Scientist: The target is a bacterial core-binding (CB) domain-containing protein: MSALLRTKFTNHMTLRGFSPKTKEAYIGTVARLAGYFHKSPDRLSNDQIQAYLLHLINERKLAWSSVNVVFSGLRCFYSNVLKWDKTLFHIPPRSGQKKLPKLLSLEQVHRKLKATAYKKIN

The starting antibody Fv is: VH: QVQLKESGPGLVQPSQTLSLTCTVSGFSLTDHAVNWVRQATGRGLEWMGGVAPAGDKHYNSALKSRLTITRDTSKSQVFLKMHSLQSEDTATYYCARVEFDVDTEIFYMDAWGQGTTVTVSS VL: DIQMTQSPASLSASLGETVTIECRASEDIDGDLAWYQQKPGKSPQLLIYNADKLHTGVPSRFSGSGSGTQYSLKINSLQSEDVASYFCQHSDYDEGTFGGGTKLELK

Predicted starting complex, target first:
């Protein structure tokens, strides 16, 4: 992340009254995302951020609370520093909420394929 | 114990394509980037390119037109192909693991292979 | 593109001496600099990252310093195993640039 983006994010979080520990965690979250792709975070798409969150769940096997900190930090950065109108990446609900049956809809699969094709341009 | 090992032909003819393999152990290619670096006699180290944990590739602009880096994460292998070899491509070729320091956001190569020497001669 | 200029190109020193190797960037790199050691016939090894942080297992006689465009590697109390070539490197997301190297020999 550029020094400019880091400063903007830090200043935003200070103005929101975030603790030093939360600011450090959120800065680290954006840094790790950028390191995962070897790209500045302002060049990443919703689909790339979603793939990163999925990587944390499936490959790194992080606990839900840890993934939620990452998700919260990324939503904060993209919404407030990069000024995205809305973020389209998500994580599953905490395991205490059960929804049956748990099947991916055809609509969800098509959405994922469409977003992947869209990203190849940039 | 992190290990990287380069393999490939030691002698190639001009205009041929170089194919090298980097086999890694002790880490996942989805967790660390891998760079290719070469060292010609009488010249220093030259970064050639790399592949990010996400699979994105980055190339030295001077080599980009004839260089392709790919990987097979299930086999823990990274591949280098370089077309149109010339005598100036005679070098020792290294692969190296990239580490990322979250606090400073610095990339550095903390583990290197032993290198493989490639001679391009008529 | 950032250029890294390393000096001297070669250096001779006696055991126990303190030596300094310089690295100059064409632009401010804000401490994004690593130092590598390459002993004769061996692959490079990381010494220092972030300009001044020692990699695990590197003897404390090595130190790095600098800021902006000017960086230094210092070797206190030179030992025979320090005979090597030394390289600085700046890297970012899209590329890495090495200095030209400094070959250190015993006198």
């Amino acid at each position: 992340m550029s020094a400019l983006l880091r400063t903007k994010f830090t200043n935003h979080m200070t103005l929101r009254g975030f603790s030093p520990k939360t600011k450090e965690a959120y800065i680290g979250t954006v840094a790790r995302l950028a390191g995962y792709f070897h790209k500045s975070p302002d060049r990443l798409s919703n689909d790339q951020i979603q793939a990163y969150l999925l990587h944390l769940i499936n490959e790194r096997k992080l606990a839900w609370s840890s993934v939620n900190v990452v998700f919260s930090g990324l939503r904060c950065f993209y919404s407030n520093v990069l000024k995205w109108d809305k973020t389209l990446f998500h994580i599953p609900p905490r395991s205490g909420q059960k929804k049956l049956p748990k099947l991916l809809s055809l609509e969800q699969v098509h959405r994922k394929l469409k977003a992947t094709a869209y990203k190849k341009i940039n | 114990q992190v290990q990287l090992k380069e393999s490939g032909p030691g002698l190639v003819q001009p205009s041929q394509t170089l194919s090298l393999t980097c086999t890694v152990s002790g880490f996942s290619l989805t967790d660390h980037a891998v760079n290719w670096v070469r060292q010609a006699t009488g010249r220093g180290l030259e970064w050639m390119g790399g592949v990010a944990p996400a699979g994105d590739k980055h190339y030295n602009s001077a080599l980009k037109s004839r260089l392709t880096i790919t990987r097979d994460t299930s086999k823990s292998q990274v591949f280098l192909k370089m077309h149109s070899l010339q005598s100036e491509d005679t070098a020792t070729y290294y692969c190296a693991r990239v580490e990322f320091d979250v606090d400073t956001e610095i990339f550095y190569m903390d583990a290197w292979g032993q290198g493989t020497t490639v001679t391009v001669s008529s | 593109d950032i250029q890294m200029t390393q000096s001297p190109a070669s250096l001779s020193a006696s055991l126990g001496e303190t030596v300094t190797i310089e690295c100059r960037a064409s632009e401010d790199i804000d401490g994004d600099l690593a130092w590598y050691q390459q002993k004769p016939g061996k692959s490079p090894q990381l010494l220092i990252y972030n300009a001044d942080k020692l990699h695990t297992g590197v003897p404390s006689r090595f130190s790095g310093s600098g800021s902006g465009t000017q960086y230094s590697l210092k070797i206190n109390s030179l030992q025979s195993e320090d005979v090597a070539s030394y390289f600085c490197q700046h890297s970012d997301y899209d590329e890495g640039t090495f200095g030209g190297g400094t070959k250190l020999e015993l006198k």

Colleague: Every structure and outcome here is a computed prediction, with nothing measured in a lab.

Scientist: Numbering each chain sequentially, would the heavy D56N variant bind less well than the starting design?

Colleague: No, it is predicted to bind better, and it becomes the parent, the best design so far. Heavy Asp56 forms a salt bridge with target Lys39. Asparagine instead rests against target Phe37 and hydrogen-bonds to its backbone, a combination apparently worth more than the charge pair.

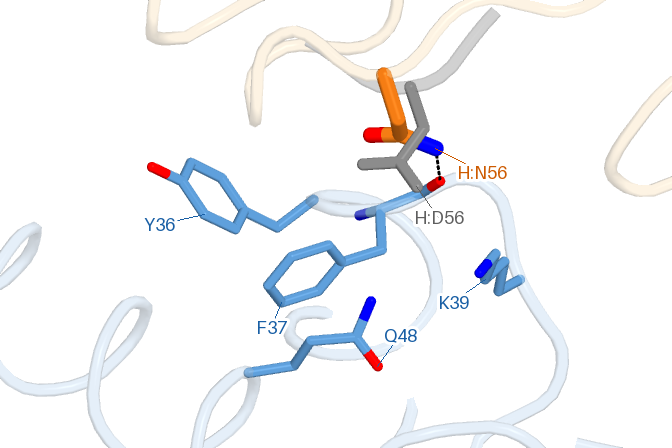
Heavy D56N near target Phe37 and Lys39, with the old side chain gray, the new one orange and target residues blue. Dashes in these pictures mark polar contacts in a single prediction; the discussion ignores those that don't recur across predictions.

Scientist: If we make light Y93S, do we lose affinity?

Colleague: Yes, predicted affinity falls, so the parent stays. Light Tyr93 hydrogen-bonds to the backbone of target Met1 and lies against Ala34, His38, Lys39 and Ser40. Serine, probably too short to span that surface, reaches only His38. Heavy Ala33 and Ala52 also lose touch with target His38.

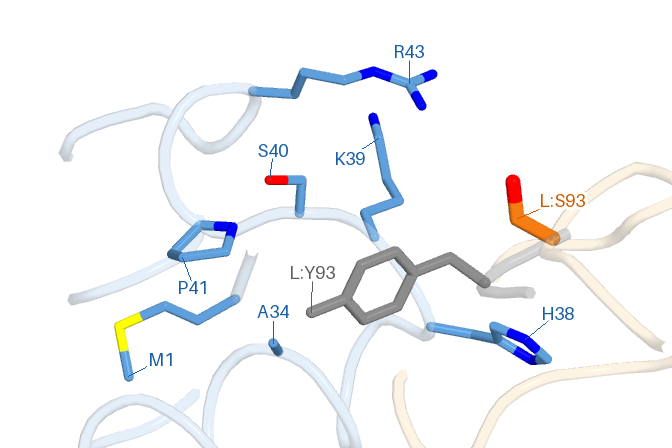
Light Y93S with target Met1, Ala34, His38, Lys39 and Ser40.

Scientist: How do heavy A52S and V98D together affect the favourability of binding?

Colleague: It is essentially unaffected in the prediction, and neither is kept. Heavy Ser52 retains alanine's contacts with target Phe37 and His38 and adds a hydrogen bond to the Tyr36 backbone. Heavy Asp98 hydrogen-bonds to target His38, which valine only grazes. Lost packing by heavy Thr30 and Ala33 may offset these gains.

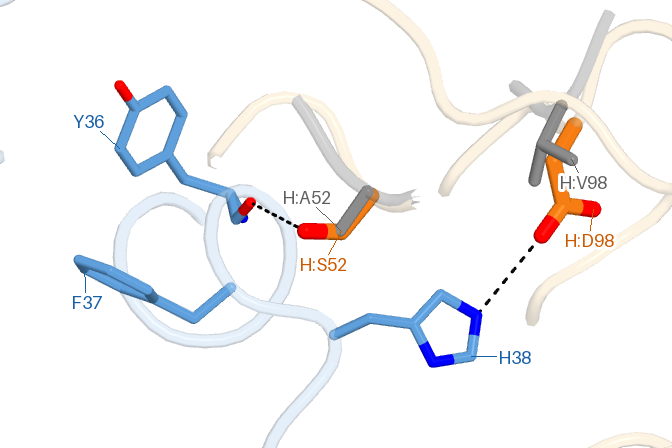
Heavy A52S and V98D with target Tyr36, Phe37 and His38.

Scientist: Is binding worse or better with heavy A54V?

Colleague: Predicted binding is far worse, so alanine stays. Heavy Ala54 nestles against target Tyr36 and Phe37, with a backbone-to-backbone hydrogen bond to Tyr36. The valine variant cannot be placed reliably on the target, so its contacts are unknown. A branched side chain may not fit where the backbones come so close.

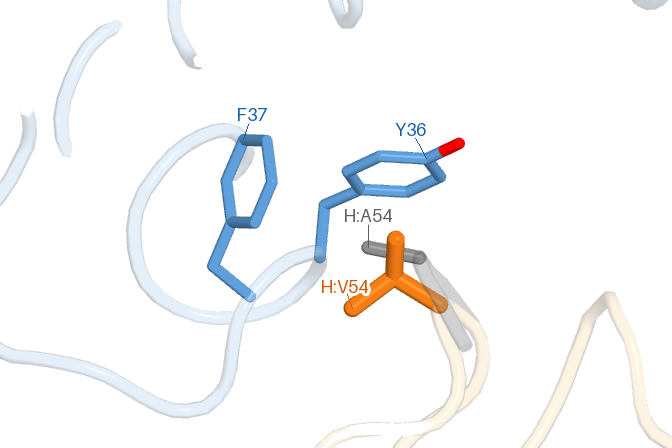
Heavy A54V with target Tyr36 and Phe37.

Scientist: What happens to affinity when heavy A52G and V98D are introduced?

Colleague: Computed affinity falls sharply, and the parent stands. Heavy Asp98 again bonds to target His38, but heavy Gly52 loses alanine's hold on target Phe37 and His38. The same pairing with serine is tolerated, which points to glycine, perhaps through lost packing or a floppier loop.

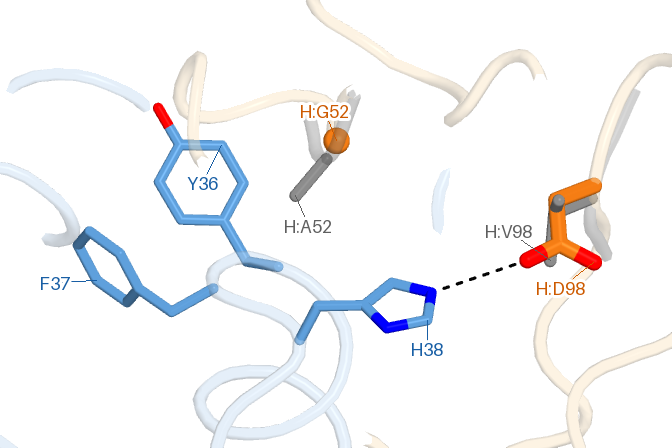
Heavy A52G and V98D with target Tyr36, Phe37 and His38.

Scientist: Would light Y93Q help or hurt the interaction?

Colleague: It is expected to hurt, so tyrosine remains. Glutamine still touches target His38 and Lys39, and hydrogen-bonds to Arg43 and the Ser40 backbone. But it gives up target Met1 and Ala34, and some heavy-chain contacts go too. New polar bonds seem a poor substitute for tyrosine's broad coverage.

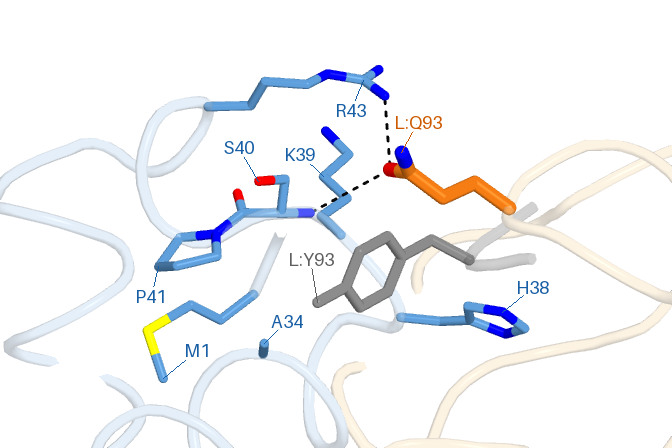
Light Y93Q with target Met1, Ala34, His38, Ser40 and Arg43.

Scientist: Would the heavy E105Y variant bind less well than the parent?

Colleague: Yes, less well as modelled, and it is dropped. Heavy Glu105 makes a salt bridge with target Arg6 and a hydrogen bond to the Met1 backbone. Tyrosine loses both, settling against target Ser2, Arg6, Ile27, Val30 and Ala31 as the antibody shifts. Wider packing and new backbone bonds apparently do not repay the loss.

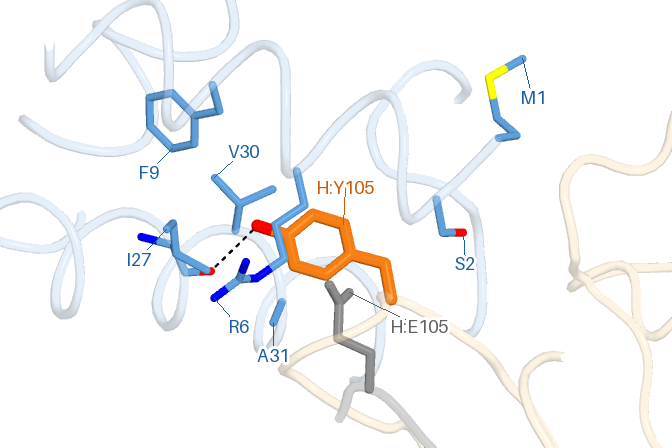
Heavy E105Y with target Met1, Ser2, Arg6, Ile27 and Ala31.

Scientist: If we make light D94G, do we lose affinity?

Colleague: No, predicted affinity is about the same, though the replacement is not adopted. In the parent, light Asp94 only brushes target His38 and Arg43, and glycine still brushes His38. There seems little to lose here.

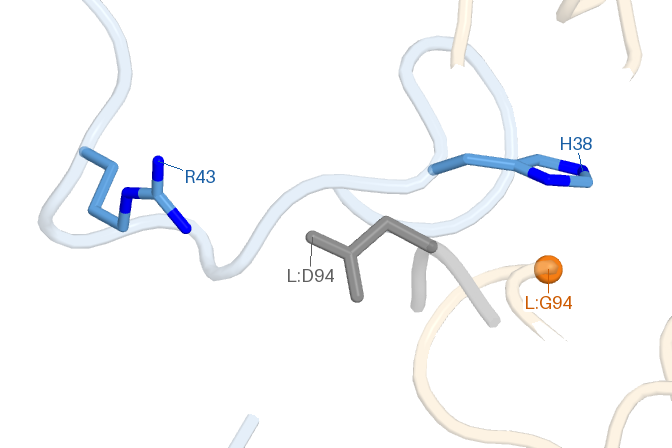
Light D94G with target His38 and Arg43.

Scientist: How is the favourability of binding affected by heavy A52S with A54G?

Colleague: It is computed to stay about level, so the parent is unchanged. Heavy Ser52 again bonds to the target Tyr36 backbone. Heavy Gly54 preserves its own backbone bond to that residue but loses alanine's packing against target Tyr36 and Phe37. Gains and losses may cancel.

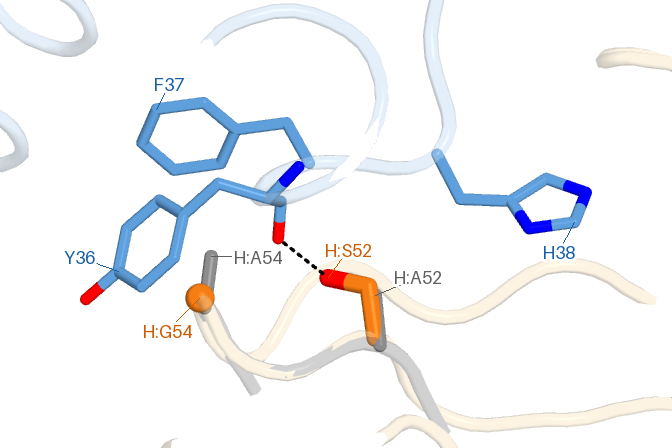
Heavy A52S and A54G with target Tyr36, Phe37 and His38.

Scientist: Is binding worse or better with heavy E105G and F107H?

Colleague: Far worse in the prediction, and both are discarded. Heavy Gly105 bonds to target Met1 through its backbone but cannot form glutamate's salt bridge with Arg6. Heavy Phe107 covers target Gly35 and His38, whereas histidine contacts only His38, adding a hydrogen bond. Either loss could matter, and this variant cannot separate them.

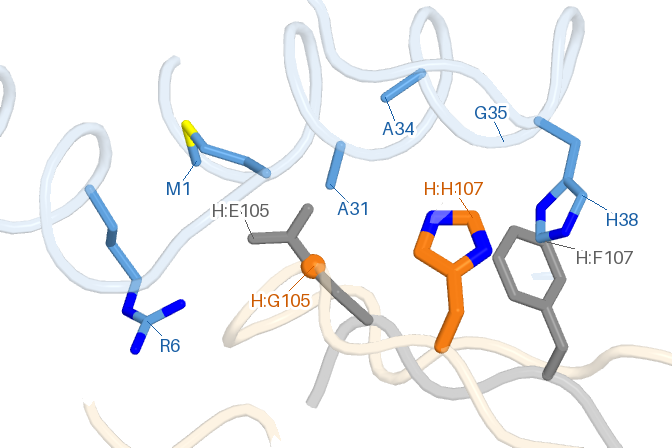
Heavy E105G and F107H with target Met1, Arg6, Gly35 and His38.

Scientist: What happens to affinity with heavy N56S?

Colleague: Modelled affinity falls, so asparagine stays. Serine keeps the hydrogen bond to the target Phe37 backbone but no longer packs against that residue. That packing seems important, since even a new salt bridge from heavy Asp31 to target Arg60 does not compensate.

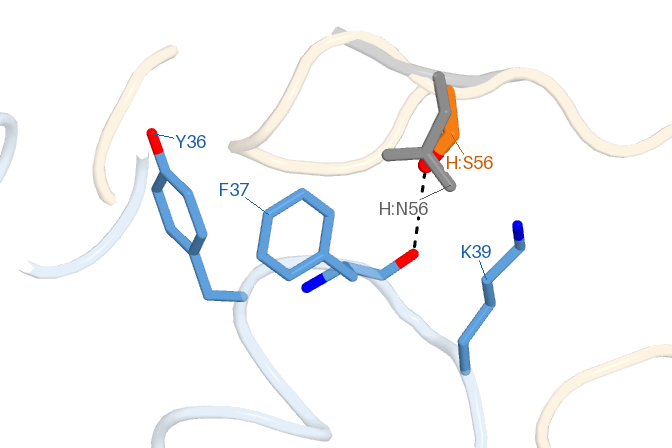
Heavy N56S with target Tyr36, Phe37 and Lys39.

Scientist: Would heavy V98F with light Y93F help or hurt?

Colleague: The pair is predicted to hurt badly, and neither is kept. Heavy Phe98 presses against target His38, which valine scarcely reaches. Light Phe93 preserves the ring contacts but, lacking the hydroxyl, loses the bond to target Met1. Heavy Phe107 also leaves target Gly35. Crowding, the missing bond or both could be responsible.

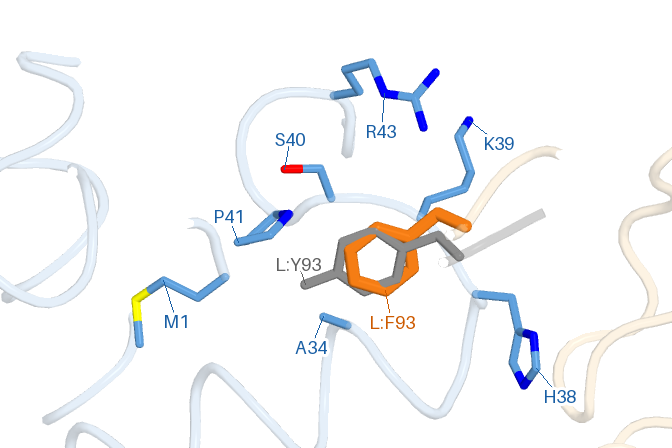
Light Y93F with target Met1, Ala34, His38, Lys39 and Ser40.

Scientist: Would the heavy A52M variant bind less well than the parent?

Colleague: No, it is expected to bind about as well, and the parent stays. Methionine touches target Phe37 and His38 just as alanine does. The site appears to have room for a longer, flexible side chain without rewarding it.

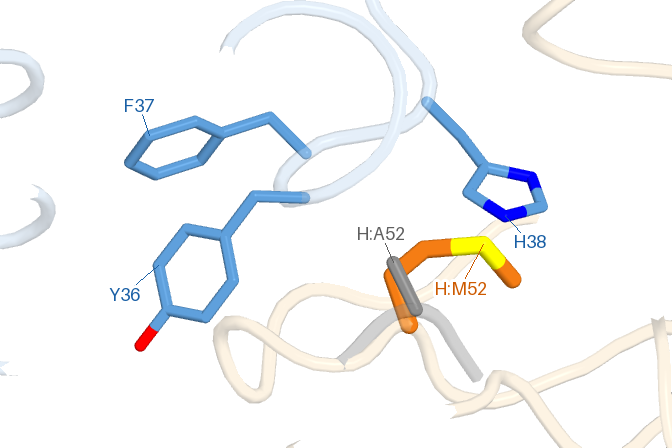
Heavy A52M with target Tyr36, Phe37 and His38.

Scientist: If we make heavy N56F, do we lose affinity?

Colleague: Yes, computed affinity drops, and asparagine is retained. Phenylalanine lies against target Phe37, but its ring cannot make the hydrogen bond to the backbone. Serine offers only the bond and phenylalanine only the packing, suggesting that this position benefits from both.

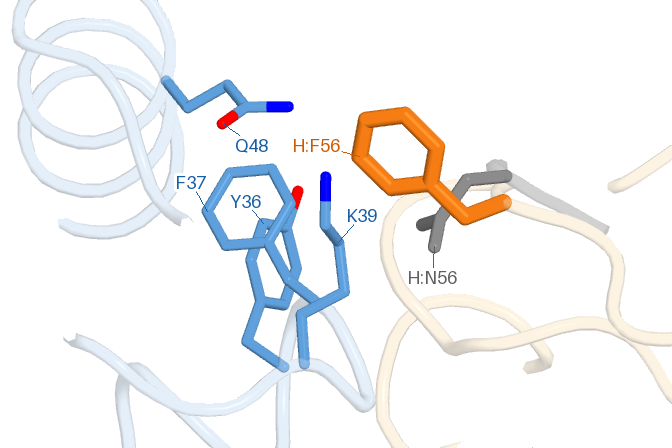
Heavy N56F with target Tyr36, Phe37 and Lys39.

Scientist: How does heavy H58Y affect the favourability of binding?

Colleague: It goes up in the prediction, making this variant the parent. Histidine and tyrosine both sit against target His38, while heavy Thr30, Ala33 and Ala52 each lose some packing. The contacts do not explain the gain.

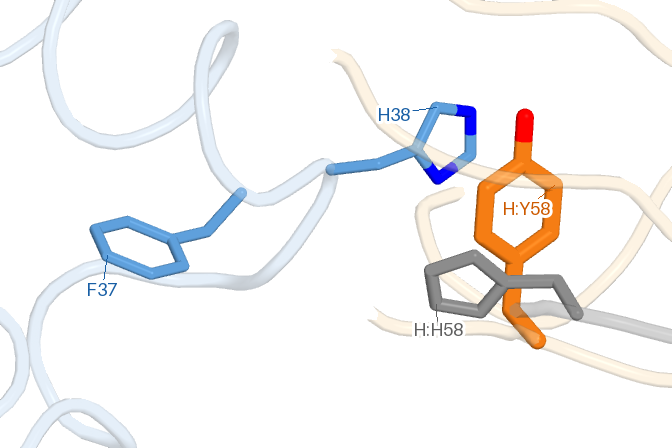
Heavy H58Y with target Phe37 and His38.

Scientist: Is binding worse or better with heavy F100Y and light E95S?

Colleague: Predicted binding is better, and both enter the parent. Heavy Tyr100 keeps phenylalanine's packing against target Ala31 and Gly35, small helix residues that leave room for a ring, and adds a hydrogen bond to the Ala31 backbone. Light position 95 has no lasting target contact before or after. The new bond is a plausible cause, but neither replacement is tested alone.

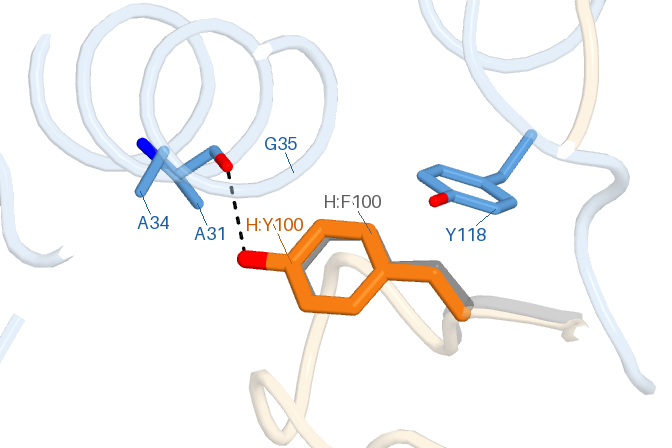
Heavy F100Y near target Ala31 and Gly35, with the old binder laid onto the new pose.

Scientist: What happens to affinity when heavy Y58F and light Y93N are introduced?

Colleague: Modelled affinity falls steeply, so both tyrosines stay. Heavy Phe58 still meets target His38. Light Asn93 keeps a backbone hydrogen bond to target His38 and touches Lys39 and Ser40, but loses the Met1 bond and the packing against Ala34 and His38. That echoes the other light Tyr93 replacements, though the heavy-chain change may contribute.

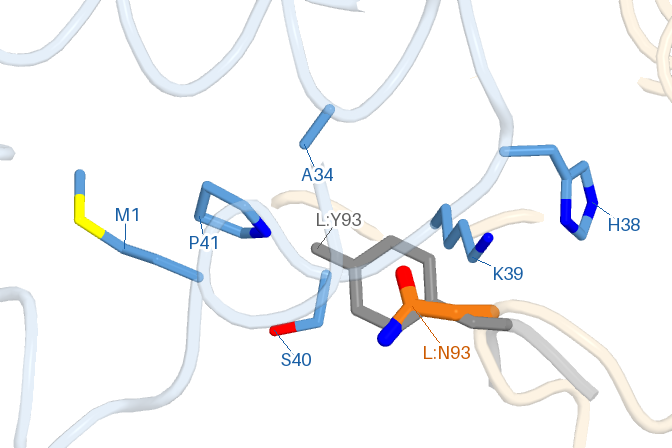
Light Y93N with target Met1, Ala34, His38, Lys39 and Ser40.

Scientist: Which design is best overall?

Colleague: The one carrying heavy D56N, H58Y and F100Y with light E95S. It is predicted to bind far better than the starting design, with a confidently modelled interface.

Its sequence is: VH: QVQLKESGPGLVQPSQTLSLTCTVSGFSLTDHAVNWVRQATGRGLEWMGGVAPAGNKYYNSALKSRLTITRDTSKSQVFLKMHSLQSEDTATYYCARVEYDVDTEIFYMDAWGQGTTVTVSS VL: DIQMTQSPASLSASLGETVTIECRASEDIDGDLAWYQQKPGKSPQLLIYNADKLHTGVPSRFSGSGSGTQYSLKINSLQSEDVASYFCQHSDYDSGTFGGGTKLELK

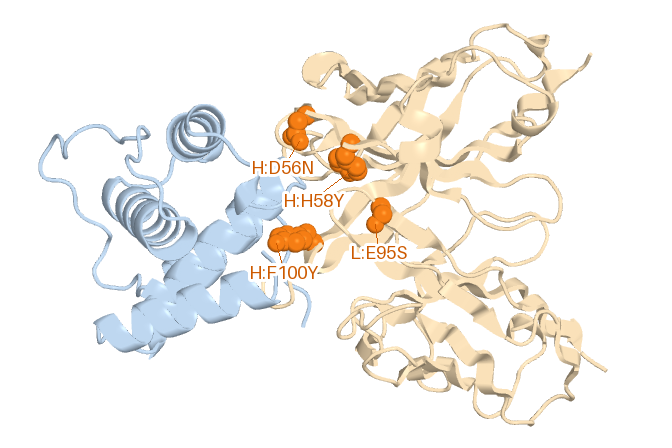
The whole final complex, with the target pale blue, the binder pale orange and side chains that differ from the start as orange spheres.

Scientist: So what does this target want from a binder?

Colleague: The predictions favour side chains that combine packing with hydrogen bonds to the target's backbone, mainly along Ala31 to Ser40 and at Met1. That means asparagine at heavy 56 against target Phe37, tyrosine at light 93 reaching from target Met1 to His38 and its neighbours, and glutamate at heavy 105, which also pairs with target Arg6. Heavy Tyr58 and Phe107 supply rings around target His38. Heavy Tyr100 covers target Ala31 and Gly35, though its benefit is seen only alongside light Ser95.

They also favour keeping heavy 54 small, beside the target Tyr36 backbone, and keeping a side chain at heavy 52, where alanine, serine and methionine are tolerated. Light Asp94 appears dispensable. They argue against valine at heavy 54, glycine at heavy 52 at least with heavy Asp98, and giving up light Tyr93, heavy Asn56 or heavy Glu105, even when the replacement brings new contacts.